Client: The target is Molybdopterin from an Erysipelotrichaceae bacterium.

Target sequence: MNKQVICIVCPKGCKVTVSKQDGVYTTTGNACIRGNVYGIQEATEPKRVLTTTVKINGASIPRCPVVSSAPILKDDLFKVISLLEAVELTAPVHINQVICANVLGSGIDMIAAKTMEKKHDL

Starting minibinder: FFKSFEILEEIEFDLDYKNQYLRAYHLKIDGKEVYLDIVYDKEDGEILLIKPHNIPLTKEEVKRIIEIVR

Predicted structure:
């Protein structure tokens, strides 16, 4: 199986072809070892920062923005989203407050991306 | 397609260190309140996530909403 990715480690933007043979990954088209490592990671375990909202009570709007502390495996994104659907917060919530720790045993936390003030603190 | 469409609230924040931005929308569409997250890649504007929270939306409805808001 061959997969082509664009290496973004440096400005060259090498087109890296990632191949798997008998469980061994190899690359071609990379100019450096970092392109080899990058290409294999992108072909095998793509990751993405997860950004979404969770339910919050007592704030001016009923959604609190949250973000993952590090990129999450793409295959795990919807699992984490499902976990977050059960979360209910109560204002106030402070930016960077941990909302859900160690999601799926990954060592990655979901944290508040914005301070959410209590609505009646006019 | 929609008989009425109102943006009641739009919150945008910039995730520079994540190369993303999020818009959390509170909409009123044909008398129904809709809470919708749209997450964008900052470099190419690609939509990375669309998540309606309080009611289900069809693919056609989501596409039309995106056309209206950006």
């Amino acid at each position: 199986m061959n997969k082509q990715v664009i290496c973004i480690v440096c400005p060259k933007g090498c087109k890296v072809t990632v191949s798997k043979q008998d469980g061994v990954y190899t690359t071609t088209g990379n100019a450096c070892i970092r392109g080899n490592v990058y290409g294999i990671q992108e072909a095998t375990e793509p990751k993405r920062v997860l950004t979404t909202t969770v339910k919050i009570n007592g704030a001016s709007i009923p959604r609190c923005p949250v973000v993952s502390s590090a990129p999450i495996l793409k295959d795990d994104l919807f699992k984490v989203i499902s976990l977050l659907e059960a979360v209910e917060l109560t204002a106030p919530v402070h930016i960077n407050q941990v909302i859900c720790a160690n999601v799926l045993g990954s060592g990655i936390d979901m944290i508040a991306a914005k301070t959410m003030e209590k609505k009646h603190d006019l | 397609f929609f008989k009425s469409f109102e943006i009641l609230e739009e919150i945008e924040f910039d995730l520079d260190y994540k190369n993303q931005y999020l818009r959390a929308y509170h909409l009123k569409i044909d008398g129904k309140e809709v809470y919708l997250d749209i997450v964008y890649d900052k470099e190419d504007g690609e939509i990375l996530l669309i998540k309606p929270h309080n009611i289900p939306l069809t693919k056609e409805e989501v596409k039309r909403i995106i056309e209206i808001v950006r």

Consultant: Every structure and outcome here is computed, not measured.

Client: What does mutating the binder's tyrosine 17 to methionine do?

Consultant: It is predicted to be neutral. This loop residue only grazes target Val67, and methionine finds no lasting contact, so little is lost. The starting design remains the baseline.

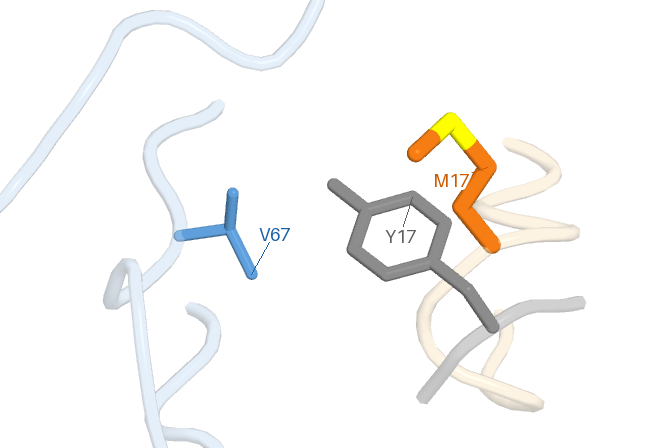
Tyrosine 17 to methionine near target Val67, with the old side chain gray, the new one orange and target residues blue. Throughout, dashed lines are the polar contacts of just the one model drawn; the text goes by what most predictions agree on, which may be fewer bonds.

Client: What about isoleucine 11 to serine, aspartate 37 to threonine, valine 39 to isoleucine and histidine 53 to lysine?

Consultant: That variant is predicted to be strongly deleterious, with no reliable placement on the target. In the baseline, the binder's Asp37 hydrogen-bonds to target Thr52 and Thr53, His53 bonds to target Thr53 and Arg63, and Ile11 and Val39 supply nonpolar packing. Any of these changes could be responsible.

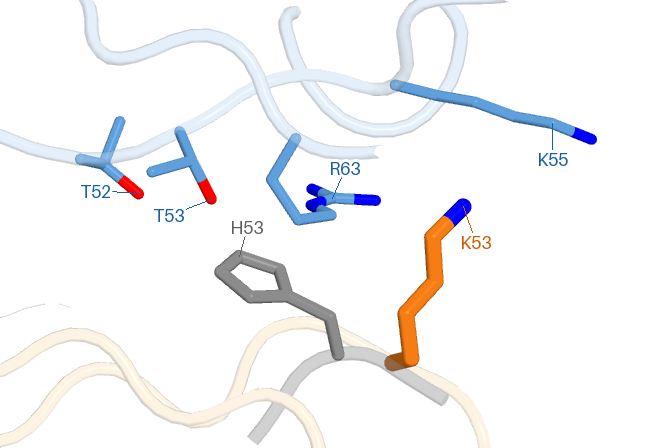
Histidine 53 to lysine, overlaid on the baseline pose near target Thr52, Thr53 and Arg63.

Client: And glutamine 20 to isoleucine?

Consultant: The predicted effect is neutral. A hydrogen bond from the second strand to target Thr51 becomes packing against it, plausible because threonine offers both a hydroxyl and a methyl. The binder shifts, trading some contacts for others.

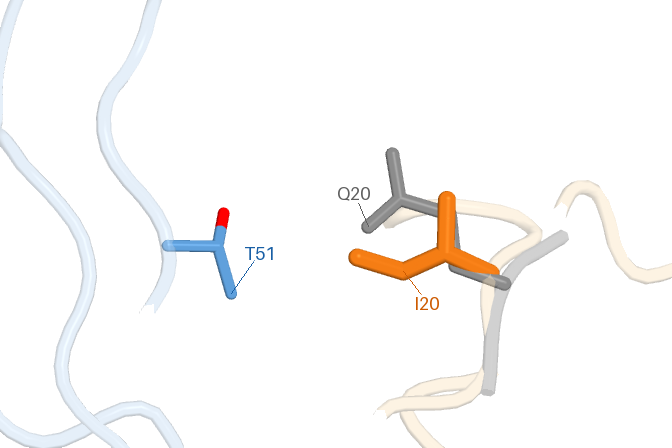
Glutamine 20 to isoleucine at target Thr51, with the old binder overlaid on the new pose.

Client: Leucine 15 to tyrosine, aspartate 37 to lysine and leucine 48 to tryptophan?

Consultant: Together they are predicted to be severely deleterious, and no dependable pose emerges. Lysine puts a long, positive side chain where a short carboxylate bonds to the target's threonines. The new aromatics might also fit poorly near target Thr51 and Arg48.

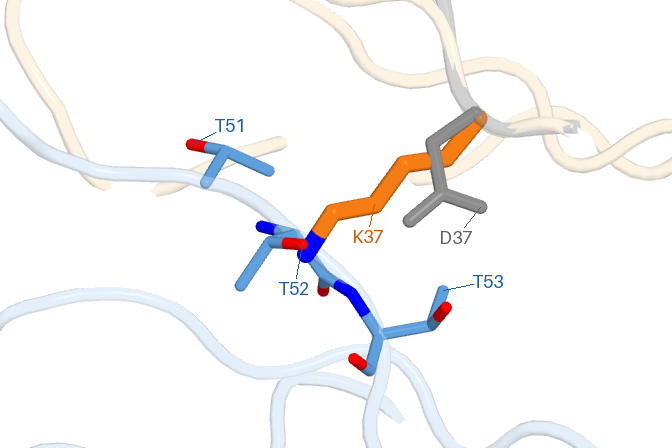
Aspartate 37 to lysine, overlaid on the baseline pose beside target Thr51, Thr52 and Thr53.

Client: How about isoleucine 11 to aspartate, tyrosine 35 to methionine and aspartate 37 to asparagine?

Consultant: This is predicted to be highly deleterious, leaving the binding mode unresolved. It puts a charge where the binder packs against target Ile61, removes a ring lying on target Pro62 and Arg63, and neutralizes the binder's Asp37. Their effects cannot be separated here.

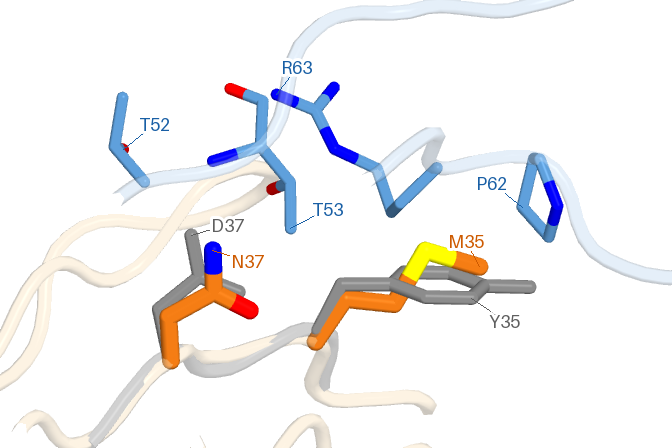
Aspartate 37 to asparagine and tyrosine 35 to methionine, overlaid on the baseline pose near target Thr52, Thr53, Pro62 and Arg63.

Client: What happens with lysine 51 to phenylalanine?

Consultant: It is predicted to be beneficial and becomes the baseline. This loop position gives up a salt bridge with target Glu85 to pack against target Leu50, Phe78 and Ile81, and the pose shifts. Covering that hydrophobic patch probably outweighs the ion pair.

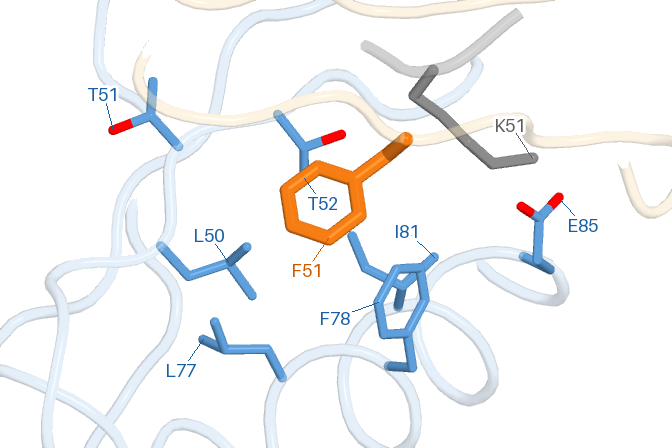
Lysine 51 to phenylalanine among target Leu50, Phe78, Ile81 and Glu85.

Client: Leucine 22 to phenylalanine with leucine 49 to phenylalanine?

Consultant: The pair is predicted to be strongly deleterious, with no convincing complex. The binder's Leu22 rests on target Thr51 through Thr53, where a ring may be too bulky. Its Leu49 touches target Arg48 and Leu50, and that mutation cannot yet be excluded.

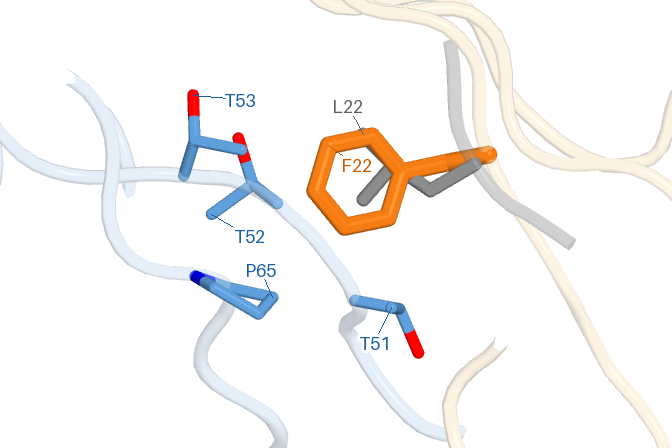
Leucine 22 to phenylalanine, overlaid on the baseline pose near target Thr51, Thr52 and Thr53.

Client: Glutamate 9 to leucine and lysine 18 to isoleucine?

Consultant: These are predicted to be beneficial, so both join the baseline. On the first strand, leucine packs against target Pro62, which glutamate hardly reaches. The binder's Ile18 only brushes target Thr51 and Val67. Better nonpolar cover of the proline may explain the gain, though neither mutation is isolated.

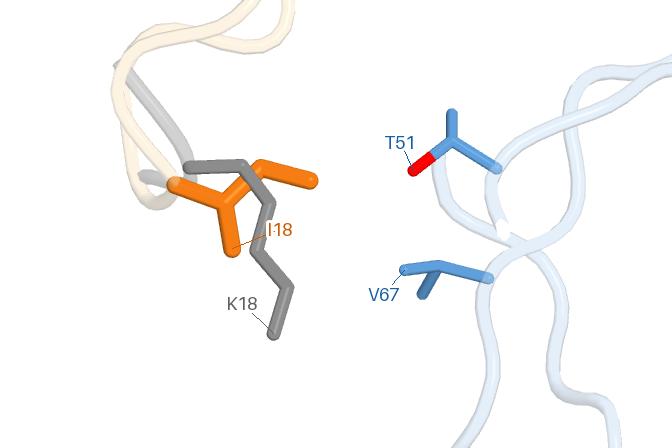
Lysine 18 to isoleucine near target Thr51 and Val67.

Client: Suppose we combine leucine 9 to glutamate, isoleucine 18 to lysine, aspartate 37 to asparagine and phenylalanine 51 to lysine?

Consultant: The result is predicted to be severely deleterious. Three mutations are reversions, so this is the starting design with only Asn37 changed, yet it has no credible pose. The binder's bonds to target Thr52 and Thr53 apparently need the carboxylate, even over a similarly sized amide.

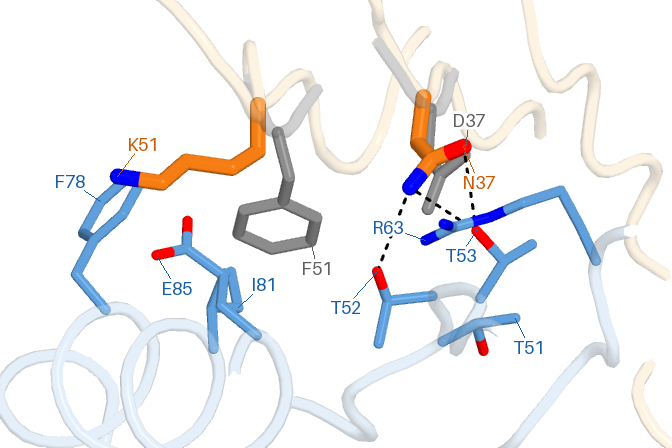
Phenylalanine 51 to lysine and aspartate 37 to asparagine near target Thr52, Thr53, Phe78 and Ile81.

Client: Phenylalanine 13 to histidine plus aspartate 37 to glycine?

Consultant: They are predicted to be highly deleterious, and the binder cannot be placed reliably. Glycine removes the carboxylate altogether, which may suffice. Histidine also makes the ring against target Thr53, Ile61 and Pro65 more polar.

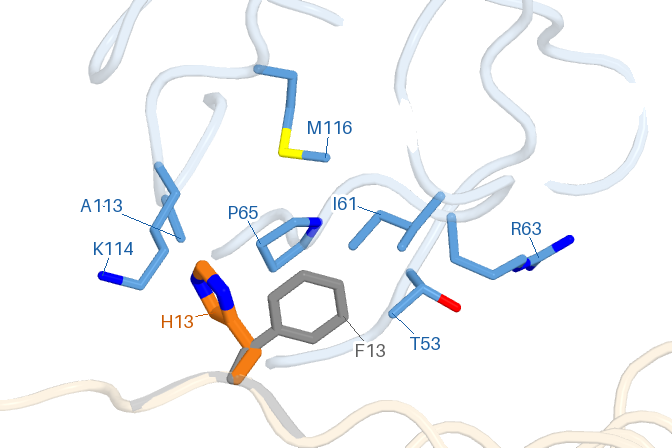
Phenylalanine 13 to histidine, overlaid on the baseline pose near target Thr53, Ile61 and Pro65.

Client: Leucine 15 to tryptophan, tyrosine 17 to valine, glutamine 20 to serine and leucine 49 to glutamine?

Consultant: This variant is predicted to be deleterious. Position 15 leaves target Pro65, Ala113 and Lys114 for Ser69. The binder's shorter Val17 and Ser20 lose target Ala113 and Thr51 respectively, and its Gln49 gives up target Leu50. The losses probably add up.

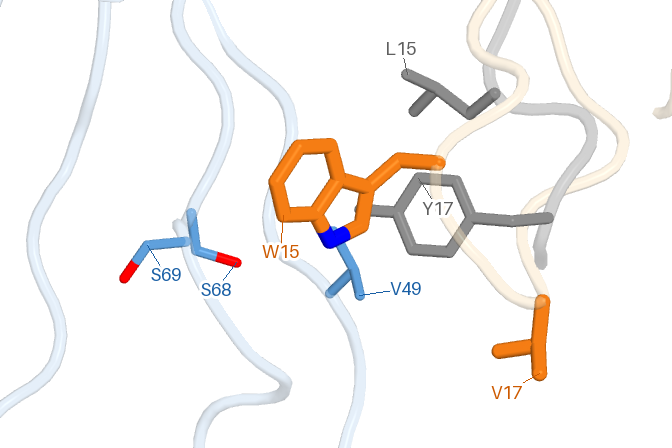
Leucine 15 to tryptophan and tyrosine 17 to valine near target Val49, Ser68 and Ser69, with the old binder overlaid on the new pose.

Client: Isoleucine 11 to leucine, tyrosine 17 to methionine, leucine 22 to isoleucine and leucine 49 to phenylalanine?

Consultant: The set is predicted to be beneficial and forms the new baseline. The binder's Met17, neutral alone earlier, now reaches target Val67, Ile95 and Ile111 as well as Ala113. Its Leu11 keeps the same partners, Ile22 adds target Thr51, and Phe49 meets target Arg48 and Leu77. Broader hydrophobic packing likely helps. Since Phe49 is tolerated here, Phe22 looks the likelier problem in the earlier pair.

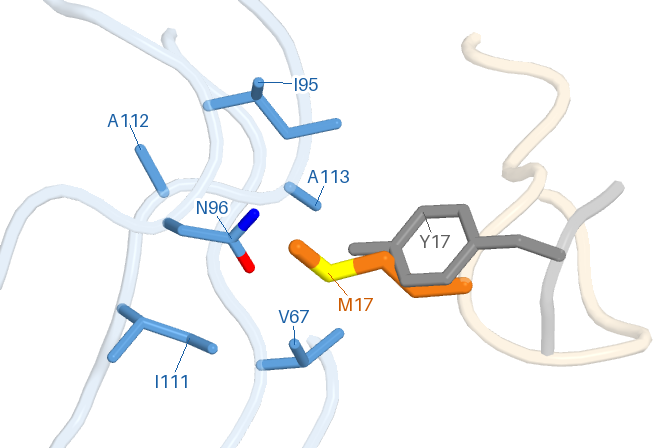
Tyrosine 17 to methionine among target Val67, Ile95, Ile111 and Ala113.

Client: Phenylalanine 13 to histidine, methionine 17 to lysine and histidine 53 to isoleucine?

Consultant: That combination is predicted to be strongly deleterious. The binder's His13 gains a hydrogen bond to the backbone of target Arg63 but loses target Thr53. Its Lys17 abandons the hydrophobic patch, and Ile53 cannot keep histidine's bonds to target Thr52 and Glu85. The new bond apparently fails to compensate.

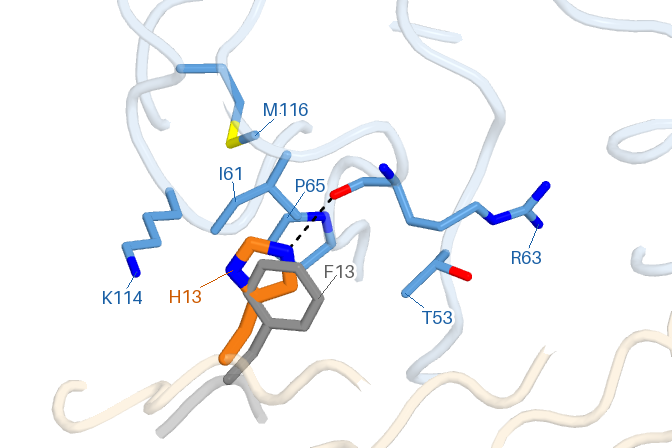
Phenylalanine 13 to histidine near target Thr53, Ile61, Arg63 and Pro65.

Client: Leucine 48 to aspartate?

Consultant: It is predicted to be neutral. Neither side chain at this fourth-strand position holds a contact with the target, so the baseline stands.

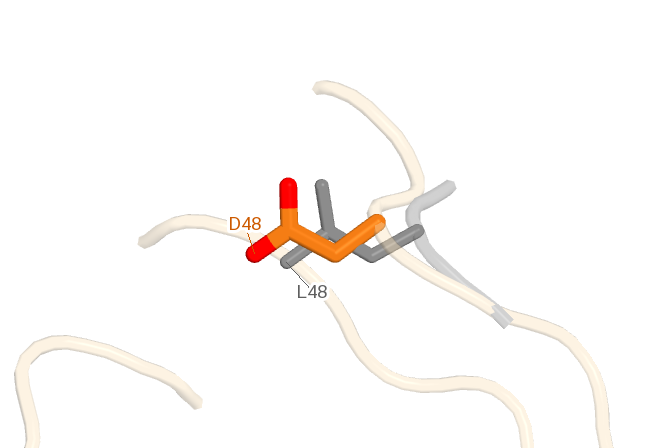
Leucine 48 to aspartate, with no target residue close enough to draw.

Client: Histidine 26 to lysine, valine 34 to glycine and threonine 58 to serine?

Consultant: These are predicted to be beneficial and are carried forward. None of the positions steadily touches the target, before or after, so their contacts do not explain it. The pose shifts, bringing the binder's Leu15, Ile18 and Tyr35 against target Ala113, Val67 and Arg63 respectively, while other contacts lapse.

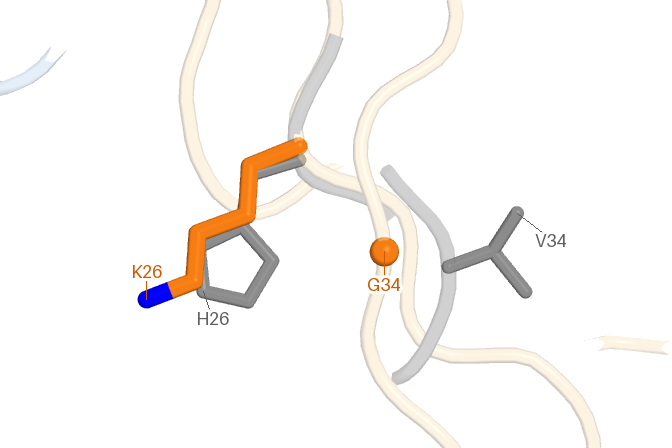
Histidine 26 to lysine and valine 34 to glycine, with no target residue close enough to draw.

Client: Isoleucine 18 to serine, valine 39 to tyrosine and glutamate 46 to alanine?

Consultant: The variant is predicted to be severely deleterious, with no trustworthy pose. Serine may forfeit packing on target Val67, tyrosine may crowd target Thr51, and alanine cannot form the salt bridge with target Arg48.

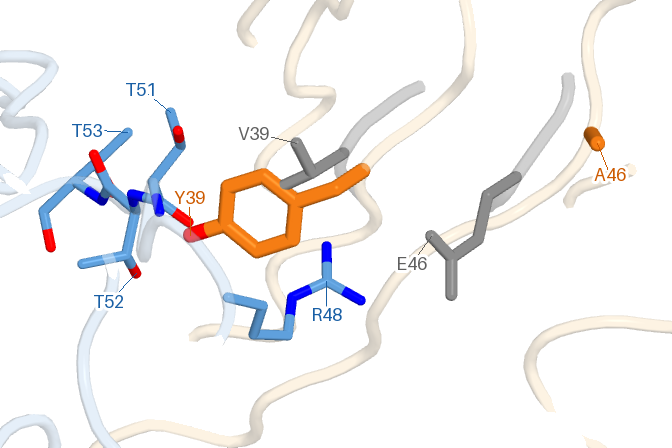
Valine 39 to tyrosine and glutamate 46 to alanine, overlaid on the baseline pose near target Arg48 and Thr51.

Client: Leucine 9 to proline, leucine 11 to alanine, phenylalanine 13 to leucine and leucine 15 to methionine?

Consultant: They are predicted to be deleterious. The first strand loses packing on target Thr53, Pro62 and Arg63, although its Met15 adds target Thr51. Smaller side chains probably cover this surface less well, and proline may distort the strand.

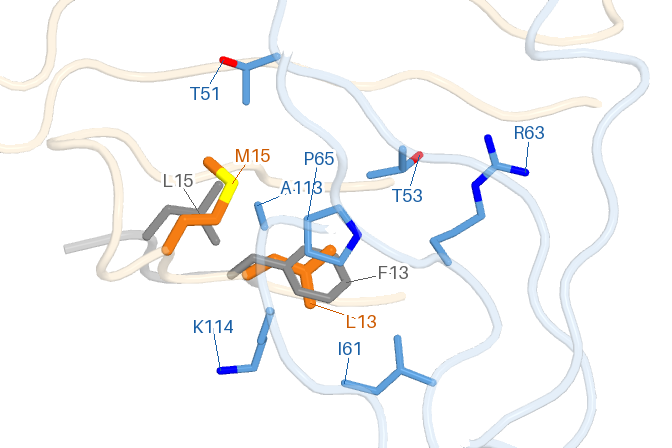
Phenylalanine 13 to leucine and leucine 15 to methionine near target Thr51, Ile61, Pro65 and Ala113.

Client: Which design ranks best overall?

Consultant: The baseline that gains Lys26, Gly34 and Ser58. It is predicted to be far better than the start, with a confidently modelled interface.

Final sequence: FFKSFEILLELEFDLDMINQYIRAYKLKIDGKEGYLDIVYDKEDGEILFIFPHNIPLSKEEVKRIIEIVR

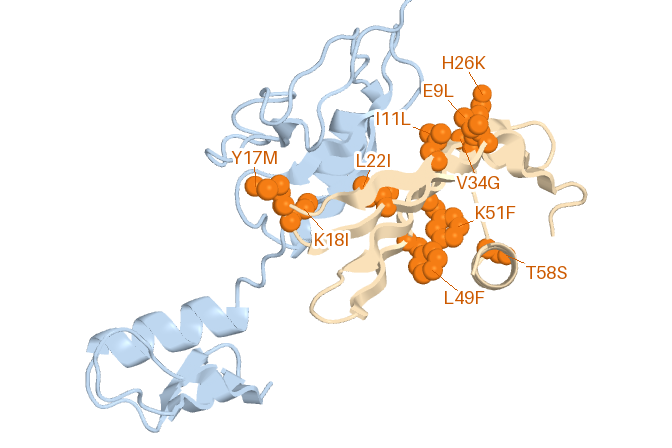
The final complex, with the target pale blue, the binder pale orange and side chains that differ from the start as orange spheres.

Client: What does this target want from a binder?

Consultant: The predictions favor aspartate at binder position 37, bonded to target Thr52 and Thr53. Every variant replacing it loses a reliable pose. Around it, they favor compact aliphatic residues at binder positions 22 and 39, and glutamine or isoleucine at 20, all against target Thr51.

They also favor a hydrophobic first strand, with the binder's Leu9, Leu11, Phe13 and Leu15 covering target Ile61 through Arg63, Pro65 and Ala113. At the edges, the binder's Ile18 meets target Val67, Glu46 pairs with target Arg48, and His53 bonds to target Glu85. Phenylalanine at binder position 51 is predicted to help, although its packing is not among the final contacts.

On weaker evidence, from combined mutations, they favor avoiding aromatics at binder positions 15, 22 and 39, small or polar residues at 11 and 13, and replacement of the binder's His53.